# Substitutions in a minibinder against a surface-adhesin protein E-like domain

This site posed a problem of mixed chemistry. Its strands and loops set charged and polar groups among aromatic rings and prolines, so a binder had to cover nonpolar surface while compensating for water stripped from the polar groups. The target was a surface-adhesin protein E-like domain-containing protein from a Betaproteobacteria bacterium. All structures and binding changes here were computed from modelled interfaces, and none was measured.

Target sequence: MKHLMTTILCAFTAHAWAAWDVLTISADKQVVIYAETATLRREGDFVFTWVIYNRSTAAPDGSLSSKALNQYDCNQYQARSWEQSFFDAPMATGNRLPGRGRNVCEASDSLETGTQARCESPWLPVKRGTTGEDLLRALCVF

Starting minibinder, 65 residues: MKVPKEKVEEVVDELAEAAGLDPRDVYFFTLADGDLVYYLPKAGLALVFSPATGEADLVPKDELQ

Modelled complex:
């Protein structure tokens, strides 16, 4: 009897997995895009959320997945990344690749400057008819 | 300019050197649709890799997306 109760308490697997929702799949099914919607933050026209890009074939850097903190502009239909890490296994597992994943803000220094210019990628438009539009529309209902 | 997947990292390093950029200062990030971008700041250029074609294309920054 008591052995069954302790296994239920180890539902840490549900906690970890419930954090990632499939938002969209590219037309060629080469990329599946997940978001951590439970911690998604809406600020005006902006949505901030963690996203995983899960690839069926390795990217040029050897990555099979990446995890990014993205900001979406639901009014202007544009997006940018604040932070990205690249991994040699699915779902941001395995080894973190040391390559060029350098979009990280230094939080302590950014508070003193008042702007985040040195720690963000450029704003890029989200094209119509793309997986990116599907992703943005799914996120912007929040 | 079309760059096969196997040459992308080499071409990025060559473009950075030609632009006088440290290769470590090249931004590498993912577009909303899953394409990968190597962005060379101050040079105004980007190399965009598409999983659908398996190739990257060199474009001016203002033509991204």
């Amino acid at each position: 009897m008591k052995h069954l109760m302790t296994t239920i308490l180890c539902a840490f697997t549900a906690h970890a997995w419930a954090a990632w929702d499939v938002l969209t799949i590219s037309a060629d099914k080469q990329v599946v895009i997940y978001a951590e919607t439970a911690t998604l933050r809406r600020e005006g026209d902006f949505v901030f959320t963690w996203v995983i890009y899960n690839r069926s074939t390795a990217a040029p850097d050897g990555s099979l997945s990446s995890k990014a903190l993205n900001q979406y502009d639901c009014n202007q239909y544009q997006a940018r990344s604040w932070e990205q890490s690249f991994f040699d296994a699915p779902m941001a597992t395995g080894n973190r690749l040391p390559g060029r994943g350098r979009n990280v803000c230094e939080a302590s220094d950014s508070l003193e400057t008042g702007t985040q210019a040195r720690c963000e990628s450029p704003w890029l438009p989200v094209k119509r008819g793309t997986t990116g539009e599907d992703l943005l529309r799914a996120l912007c209902v929040f | 300019m079309k760059v096969p997947k196997e040459k992308v990292e080499e071409v990025v390093d060559e473009l950075a050197e030609a632009a006088g950029l440290d290769p470590r200062d090249v931004y590498f990030f993912t577009l909303a649709d899953g394409d990968l971008v190597y962005y060379l700041p101050k040079a105004g250029l980007a190399l965009v890799f598409s999983p659908a074609t398996g190739e990257a294309d060199l474009v001016p920054k203002d033509e991204l997306q």

Each mutant was built on and compared with the baseline, the best design up to that point. All substitutions were in the binder.

## 1. T30I, L31Y, L36I

In the binder's strands, T30 packed against target Y53 and hydrogen-bonded to Q84, L31 grazed target Y53 and L124, and L36 rested on target R55. The predicted effect was strongly negative. No reliable pose emerged. Isoleucine lacks threonine's hydrogen-bonding hydroxyl, but any of the substitutions could have been responsible.

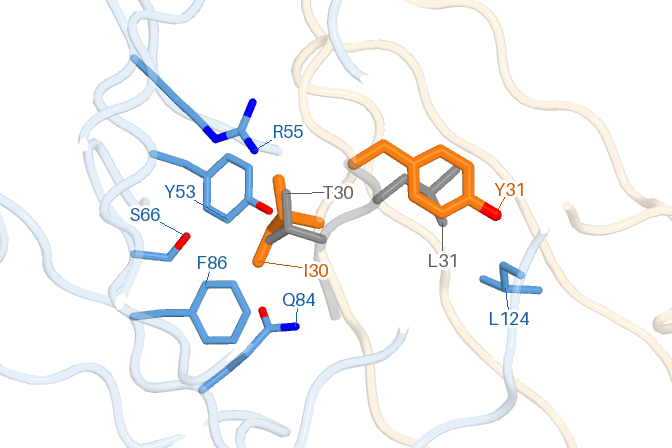
T30I and L31Y overlaid on the baseline pose near target Y53, Q84 and L124, with old side chains gray, new ones orange and target residues blue. Dashes in these pictures mark polar contacts in a single prediction; the text goes by what most predictions agree on, which may be fewer bonds.

## 2. E9R

E9, in the binder's first helix, lay against target D61 and formed a salt bridge with R100. Arginine was predicted to be severely damaging. It still touched target R100, but probably suffered from bringing like charges together.

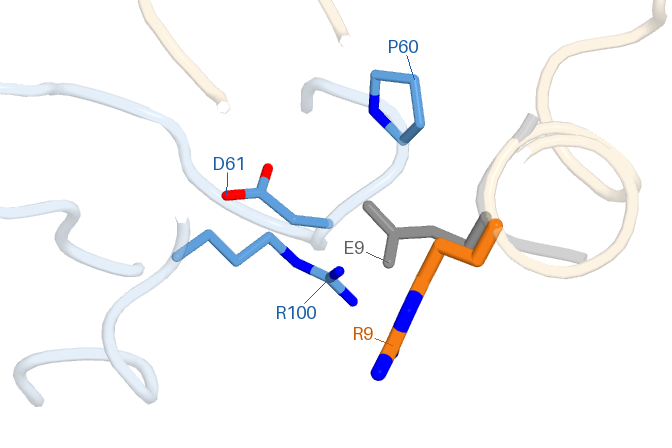
E9R with target P60, D61 and R100.

## 3. D13W, T30F, Y38I

Helical D13 formed a salt bridge with target R100, strand residue Y38 packed against that arginine, and T30 engaged target Y53 and Q84. This mutant was predicted to be highly damaging and could not be placed with confidence. Loss of the carboxylate, loss of the hydroxyls and added bulk were all plausible causes.

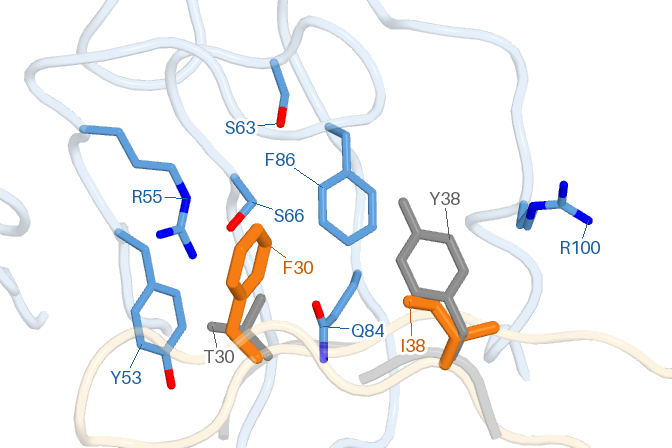
T30F and Y38I overlaid on the baseline pose near target Y53, Q84 and R100.

## 4. E9D

This substitution shortened the acid that contacted target D61 and R100. Its predicted effect was sharply negative. D9 kept the salt bridge but no longer packed on target D61, and binder V26 gained a backbone hydrogen bond to target R102. Glutamate's reach may have mattered alongside its charge, although the contacts hardly explained so large a penalty.

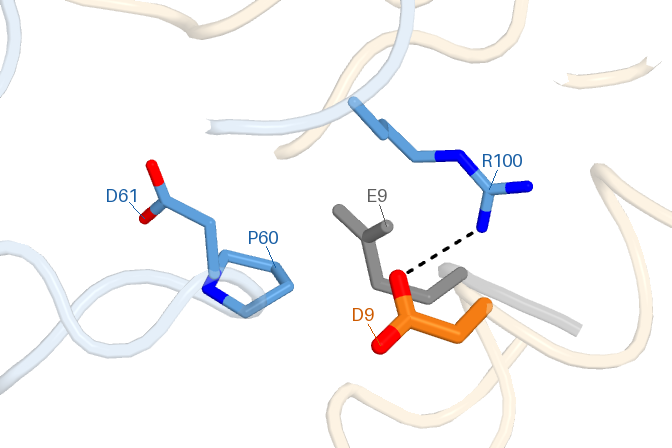
E9D beside target P60, D61 and R100.

## 5. P23A, F28D, P51V

Binder loop prolines P23 and P51 respectively brushed target R100 and packed on V31, while strand residue F28 lay against target D61, F86 and R100. Together the substitutions were predicted to be very damaging, and the pose became uncertain. Putting an acid near target D61 and F86 may have been costly, but F28D was not tested alone.

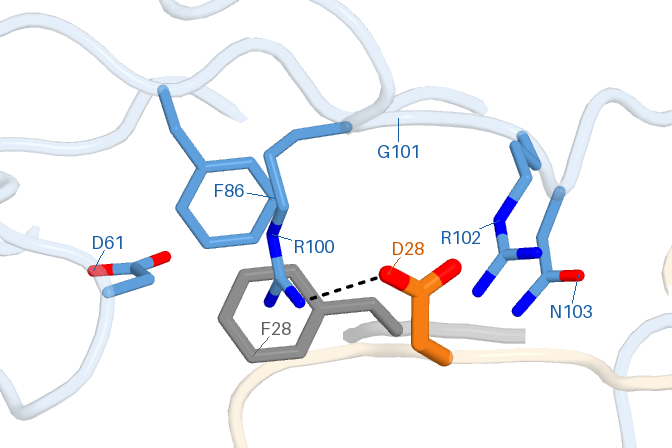
F28D with target D61, F86 and R100.

## 6. P23I

Binder P23 made only marginal contact with target R100. The predicted effect of isoleucine was negative. I23 merely skimmed target R100 and G101, and binder V12 lost its packing on R100. Proline may have served mainly to constrain the loop.

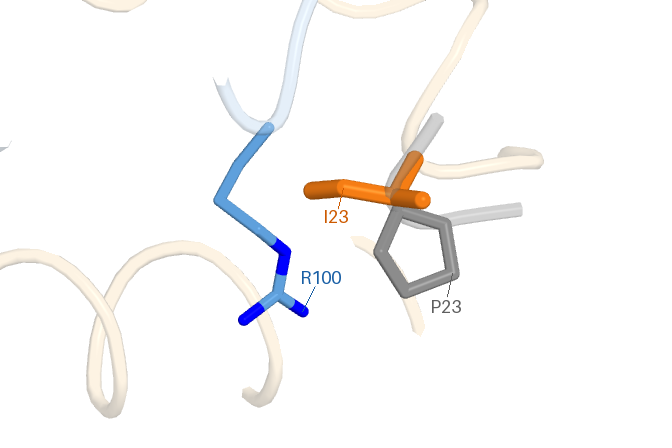
P23I near target R100.

## 7. K5P, F29I, K61I

Helical K5 packed on target P60 and hydrogen-bonded to the A58 backbone. Strand residue F29 covered target S121, P122 and L124, whereas binder loop residue K61 had no persistent contact. A large negative effect was predicted, with no dependable pose. Proline's inability to donate a hydrogen bond and the loss of the ring were both possible reasons.

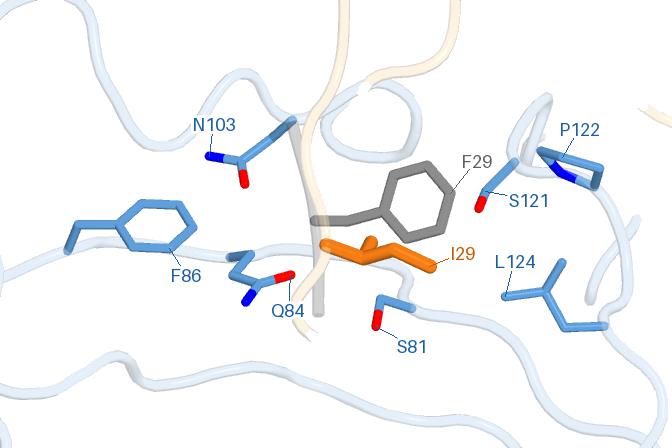
F29I with target S121, P122 and L124.

## 8. L31D, A32T, D33N

At the end of the binder's second strand, L31 grazed target Y53 and L124. In the following loop, A32 packed on target G132 and D33 lightly touched I33, T131 and G132. The mutant was predicted to be advantageous and became the baseline.

N33 hydrogen-bonded to target T130 and the G132 backbone, while D31 and T32 made only glancing contacts. Elsewhere, binder R24 and D25 engaged target R102. Asparagine can donate hydrogen bonds that aspartate cannot, which may have helped, although its contribution was not isolated.

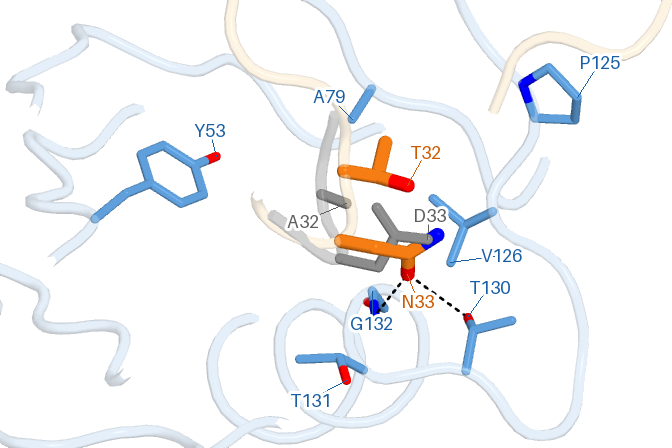
A32T and D33N near target V126, T130, T131 and G132.

## 9. F29L, Y38Q, A52L

In the new baseline, F29 packed on target L124, Y38 on target R100 and loop residue A52 on target D28. Replacing them was predicted to be severely damaging and left no trustworthy pose. The missing aromatic rings or crowding at binder position 52 might have accounted for this.

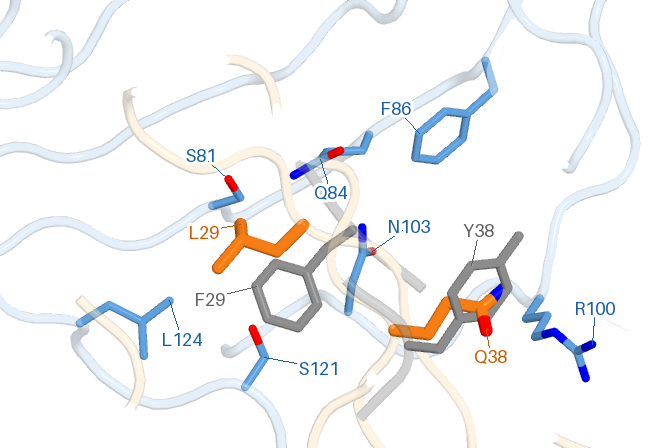
F29L and Y38Q overlaid on the baseline pose near target F86, R100 and L124.

## 10. P51D

The binder's P51 rested against target Q30 and V31. Aspartate was predicted to be tolerated, with essentially no change, and was not carried forward. It preserved those contacts and added a salt bridge to target R55. However, binder T30 lost its hydrogen bond to R55, and binder D25 and F49 lost some packing, perhaps cancelling the gain.

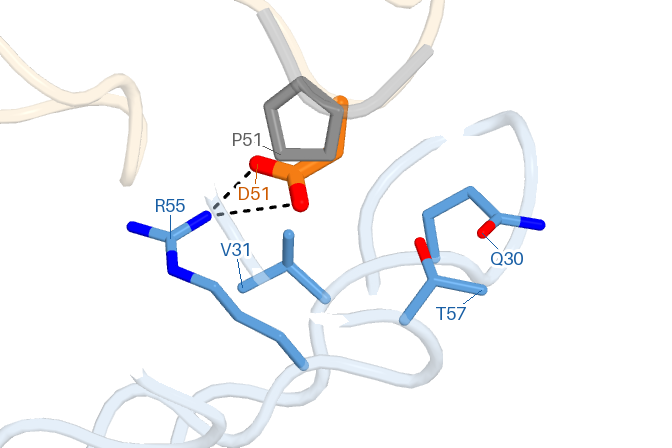
P51D with target Q30, V31 and R55.

## 11. E9D, R24E, V26A

E9 packed on target P60 and paired with R100. In a binder loop, R24 hydrogen-bonded through its backbone to target R102, and V26 brushed target R100 and R102. The predicted effect was negative. D9 lost the salt bridge and E24 the hydrogen bond, although A26 gained a backbone bond to target R102. This was consistent with aspartate being too short at position 9, without singling it out.

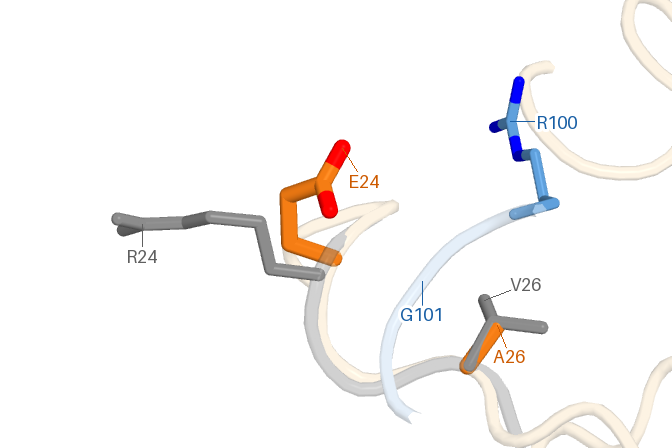
V26A and R24E near target R100 and G101.

## 12. V8L, F29Q, P41S

Helical V8 packed on target P60 and F29 on target L124, while binder loop residue P41 had no lasting contact. The combination was predicted to be highly damaging. Its binding geometry was unresolved. A polar amide may have been a poor partner for target L124, but the other substitutions could also have contributed.

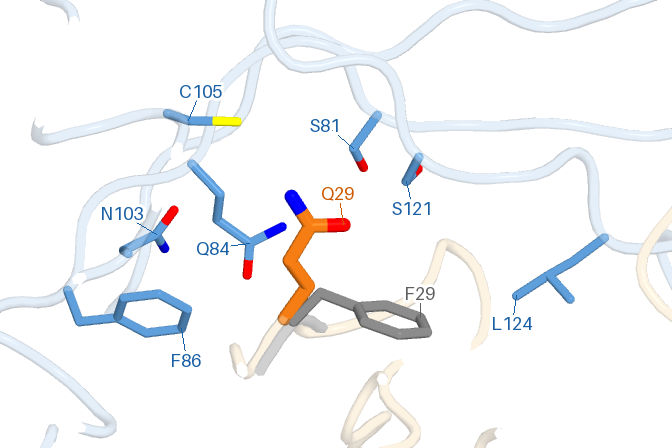
F29Q with target F86, S121 and L124.

## 13. E9M, F49Q, K61E

E9 contacted target P60 and R100, strand residue F49 covered target A59 and P60, and binder K61 made no steady contact. Here the predicted effect was strongly negative. M9 only grazed target R100 and R102, Q49 retained just P60, and E61 remained unengaged. Binder D13 also lost its salt bridge, while K5 and V8 lost contacts with target A58 and P60, suggesting that the helix had loosened.

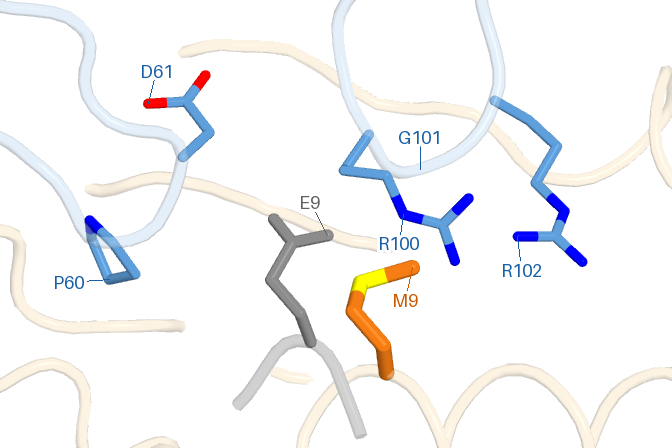
E9M near target P60, R100 and R102.

## 14. F49Y

This substitution added a hydroxyl to the binder ring lying on target A59 and P60. It was predicted to be tolerated, with no clear gain, so the baseline stood. Y49 kept the same packing, presumably because the ring supplied it. A few contacts with target R55 and R102 disappeared elsewhere.

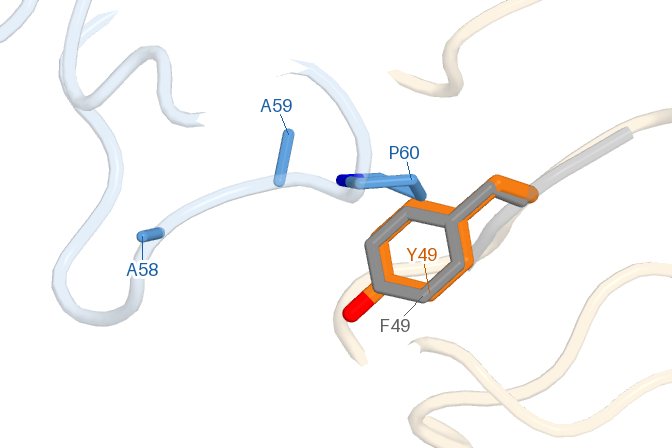
F49Y with target A58, A59 and P60.

## 15. F28M

The binder's F28 sat against target D61, F86 and R100. Methionine had a positive predicted effect and entered the baseline. M28 kept these partners and also reached target G99, although binder R24 and D25 lost contacts with target R102, and T30 its bond to target R55. A flexible nonpolar chain probably fitted this uneven surface better than a rigid ring.

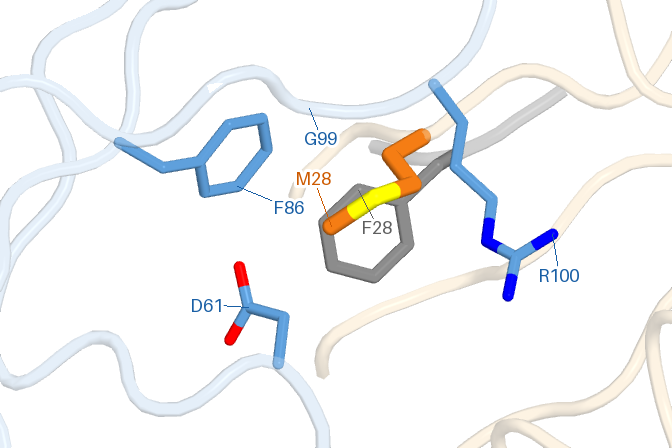
F28M among target D61, F86, G99 and R100.

## 16. R24A, P51D, K61S

Among the binder's loop residues, R24 now only brushed target G101, P51 packed on target Q30 and K61 grazed target P122. The mutant was predicted to be advantageous, and all three substitutions were carried forward.

D51 packed on target Q30 and V31 and formed a salt bridge with R55, while A24 and S61 made little or no contact. Binder F29 and T32 gained packing on target P122 and L124, respectively. Because P51D alone had been neutral on the previous baseline, the gain may have depended on M28 or on trimming the two basic side chains.

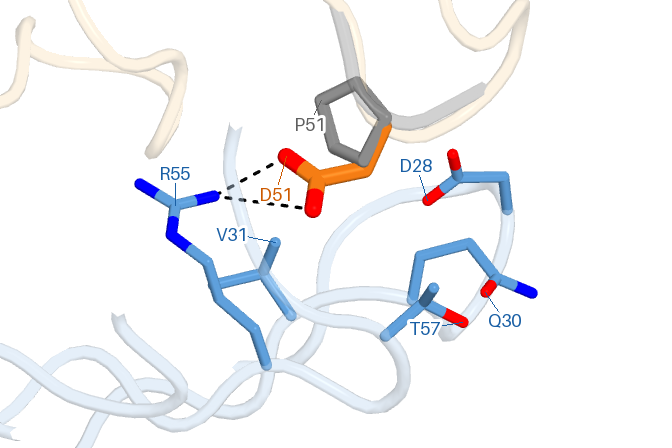
P51D beside target Q30, V31, R55 and T57.

## 17. V26A, F29Y, L64R

V26 packed on target R100 and made a backbone hydrogen bond with G101. F29 covered target S121, P122 and L124, and L64, near the binder's C-terminus, also lay on L124. The predicted effect was markedly negative. A26 kept only the backbone bond, Y29 retained the ring's contacts, and R64 merely skimmed target W123 and P125. Binder Q65 lost contact with target K127. Reduced nonpolar packing was a likely cause, though a penalty from the new hydroxyl could not be excluded.

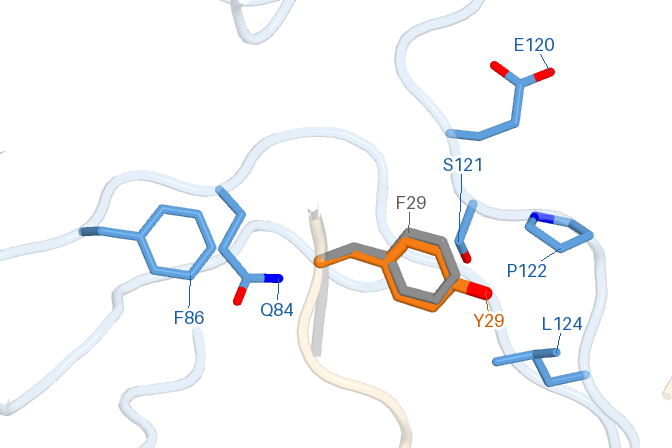
F29Y with target S121, P122 and L124.

## 18. F29M, D51E, Q65F

F29 spanned target S121, P122 and L124, D51 contacted target Q30, V31 and R55, and terminal Q65 rested on target K127. These substitutions were predicted to be damaging. M29 retained only target L124. E51 kept the salt bridge and hydrogen-bonded to target T57 but left Q30, while F65 packed on target P122, W123 and L124. The new contacts may not have offset reduced coverage at position 29 and the loss of binder T30's hydrogen bond to target S66.

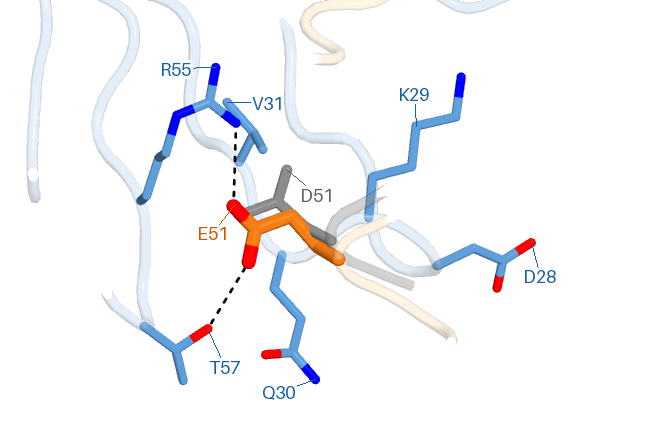
D51E with target Q30, V31, R55 and T57.

## What the predictions favored

Mutant 16 was the best design overall, combining R24A, F28M, L31D, A32T, D33N, P51D and K61S. It had a confidently modelled interface and a large predicted advantage over the start.

Final sequence: MKVPKEKVEEVVDELAEAAGLDPADVYMFTDTNGDLVYYLPKAGLALVFSDATGEADLVPSDELQ

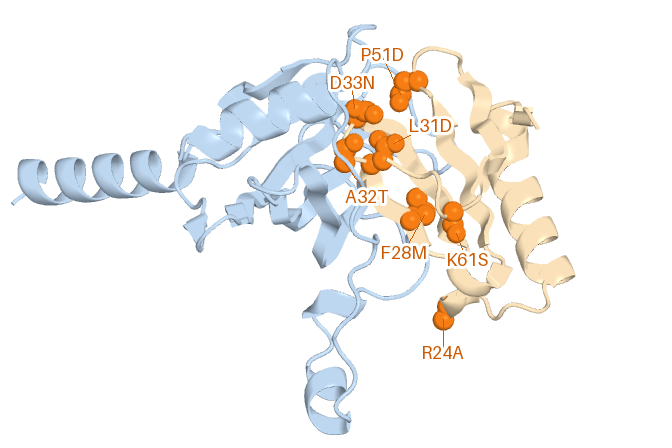
The final complex, with the target pale blue, the binder pale orange and side chains differing from the start as orange spheres.

The predictions favored acids facing the target's arginines: binder E9 and D13 at R100 and, less decisively, D51 at R55. Position 9 appeared to need both glutamate's charge and its length.

Among nonpolar contacts, the clearest preference was for methionine at binder position 28, against target F86, G99 and R100. Binder F29 and L64 covered target L124. Every mutant replacing F29 fared worse, although each carried other substitutions. Target P60 was covered by binder K5, V8 and an aromatic ring at position 49, either phenylalanine or tyrosine.

Small polar side chains appeared to suit the remaining contacts, with binder T30 hydrogen-bonding to target S66 and Q84, and binder N33 to target T130 and G132. The predictions argued against shortening E9, reversing its charge or replacing P23 with isoleucine. More tentatively, they disfavored removing the hydroxyl at position 30 or placing charges at positions 28 and 64.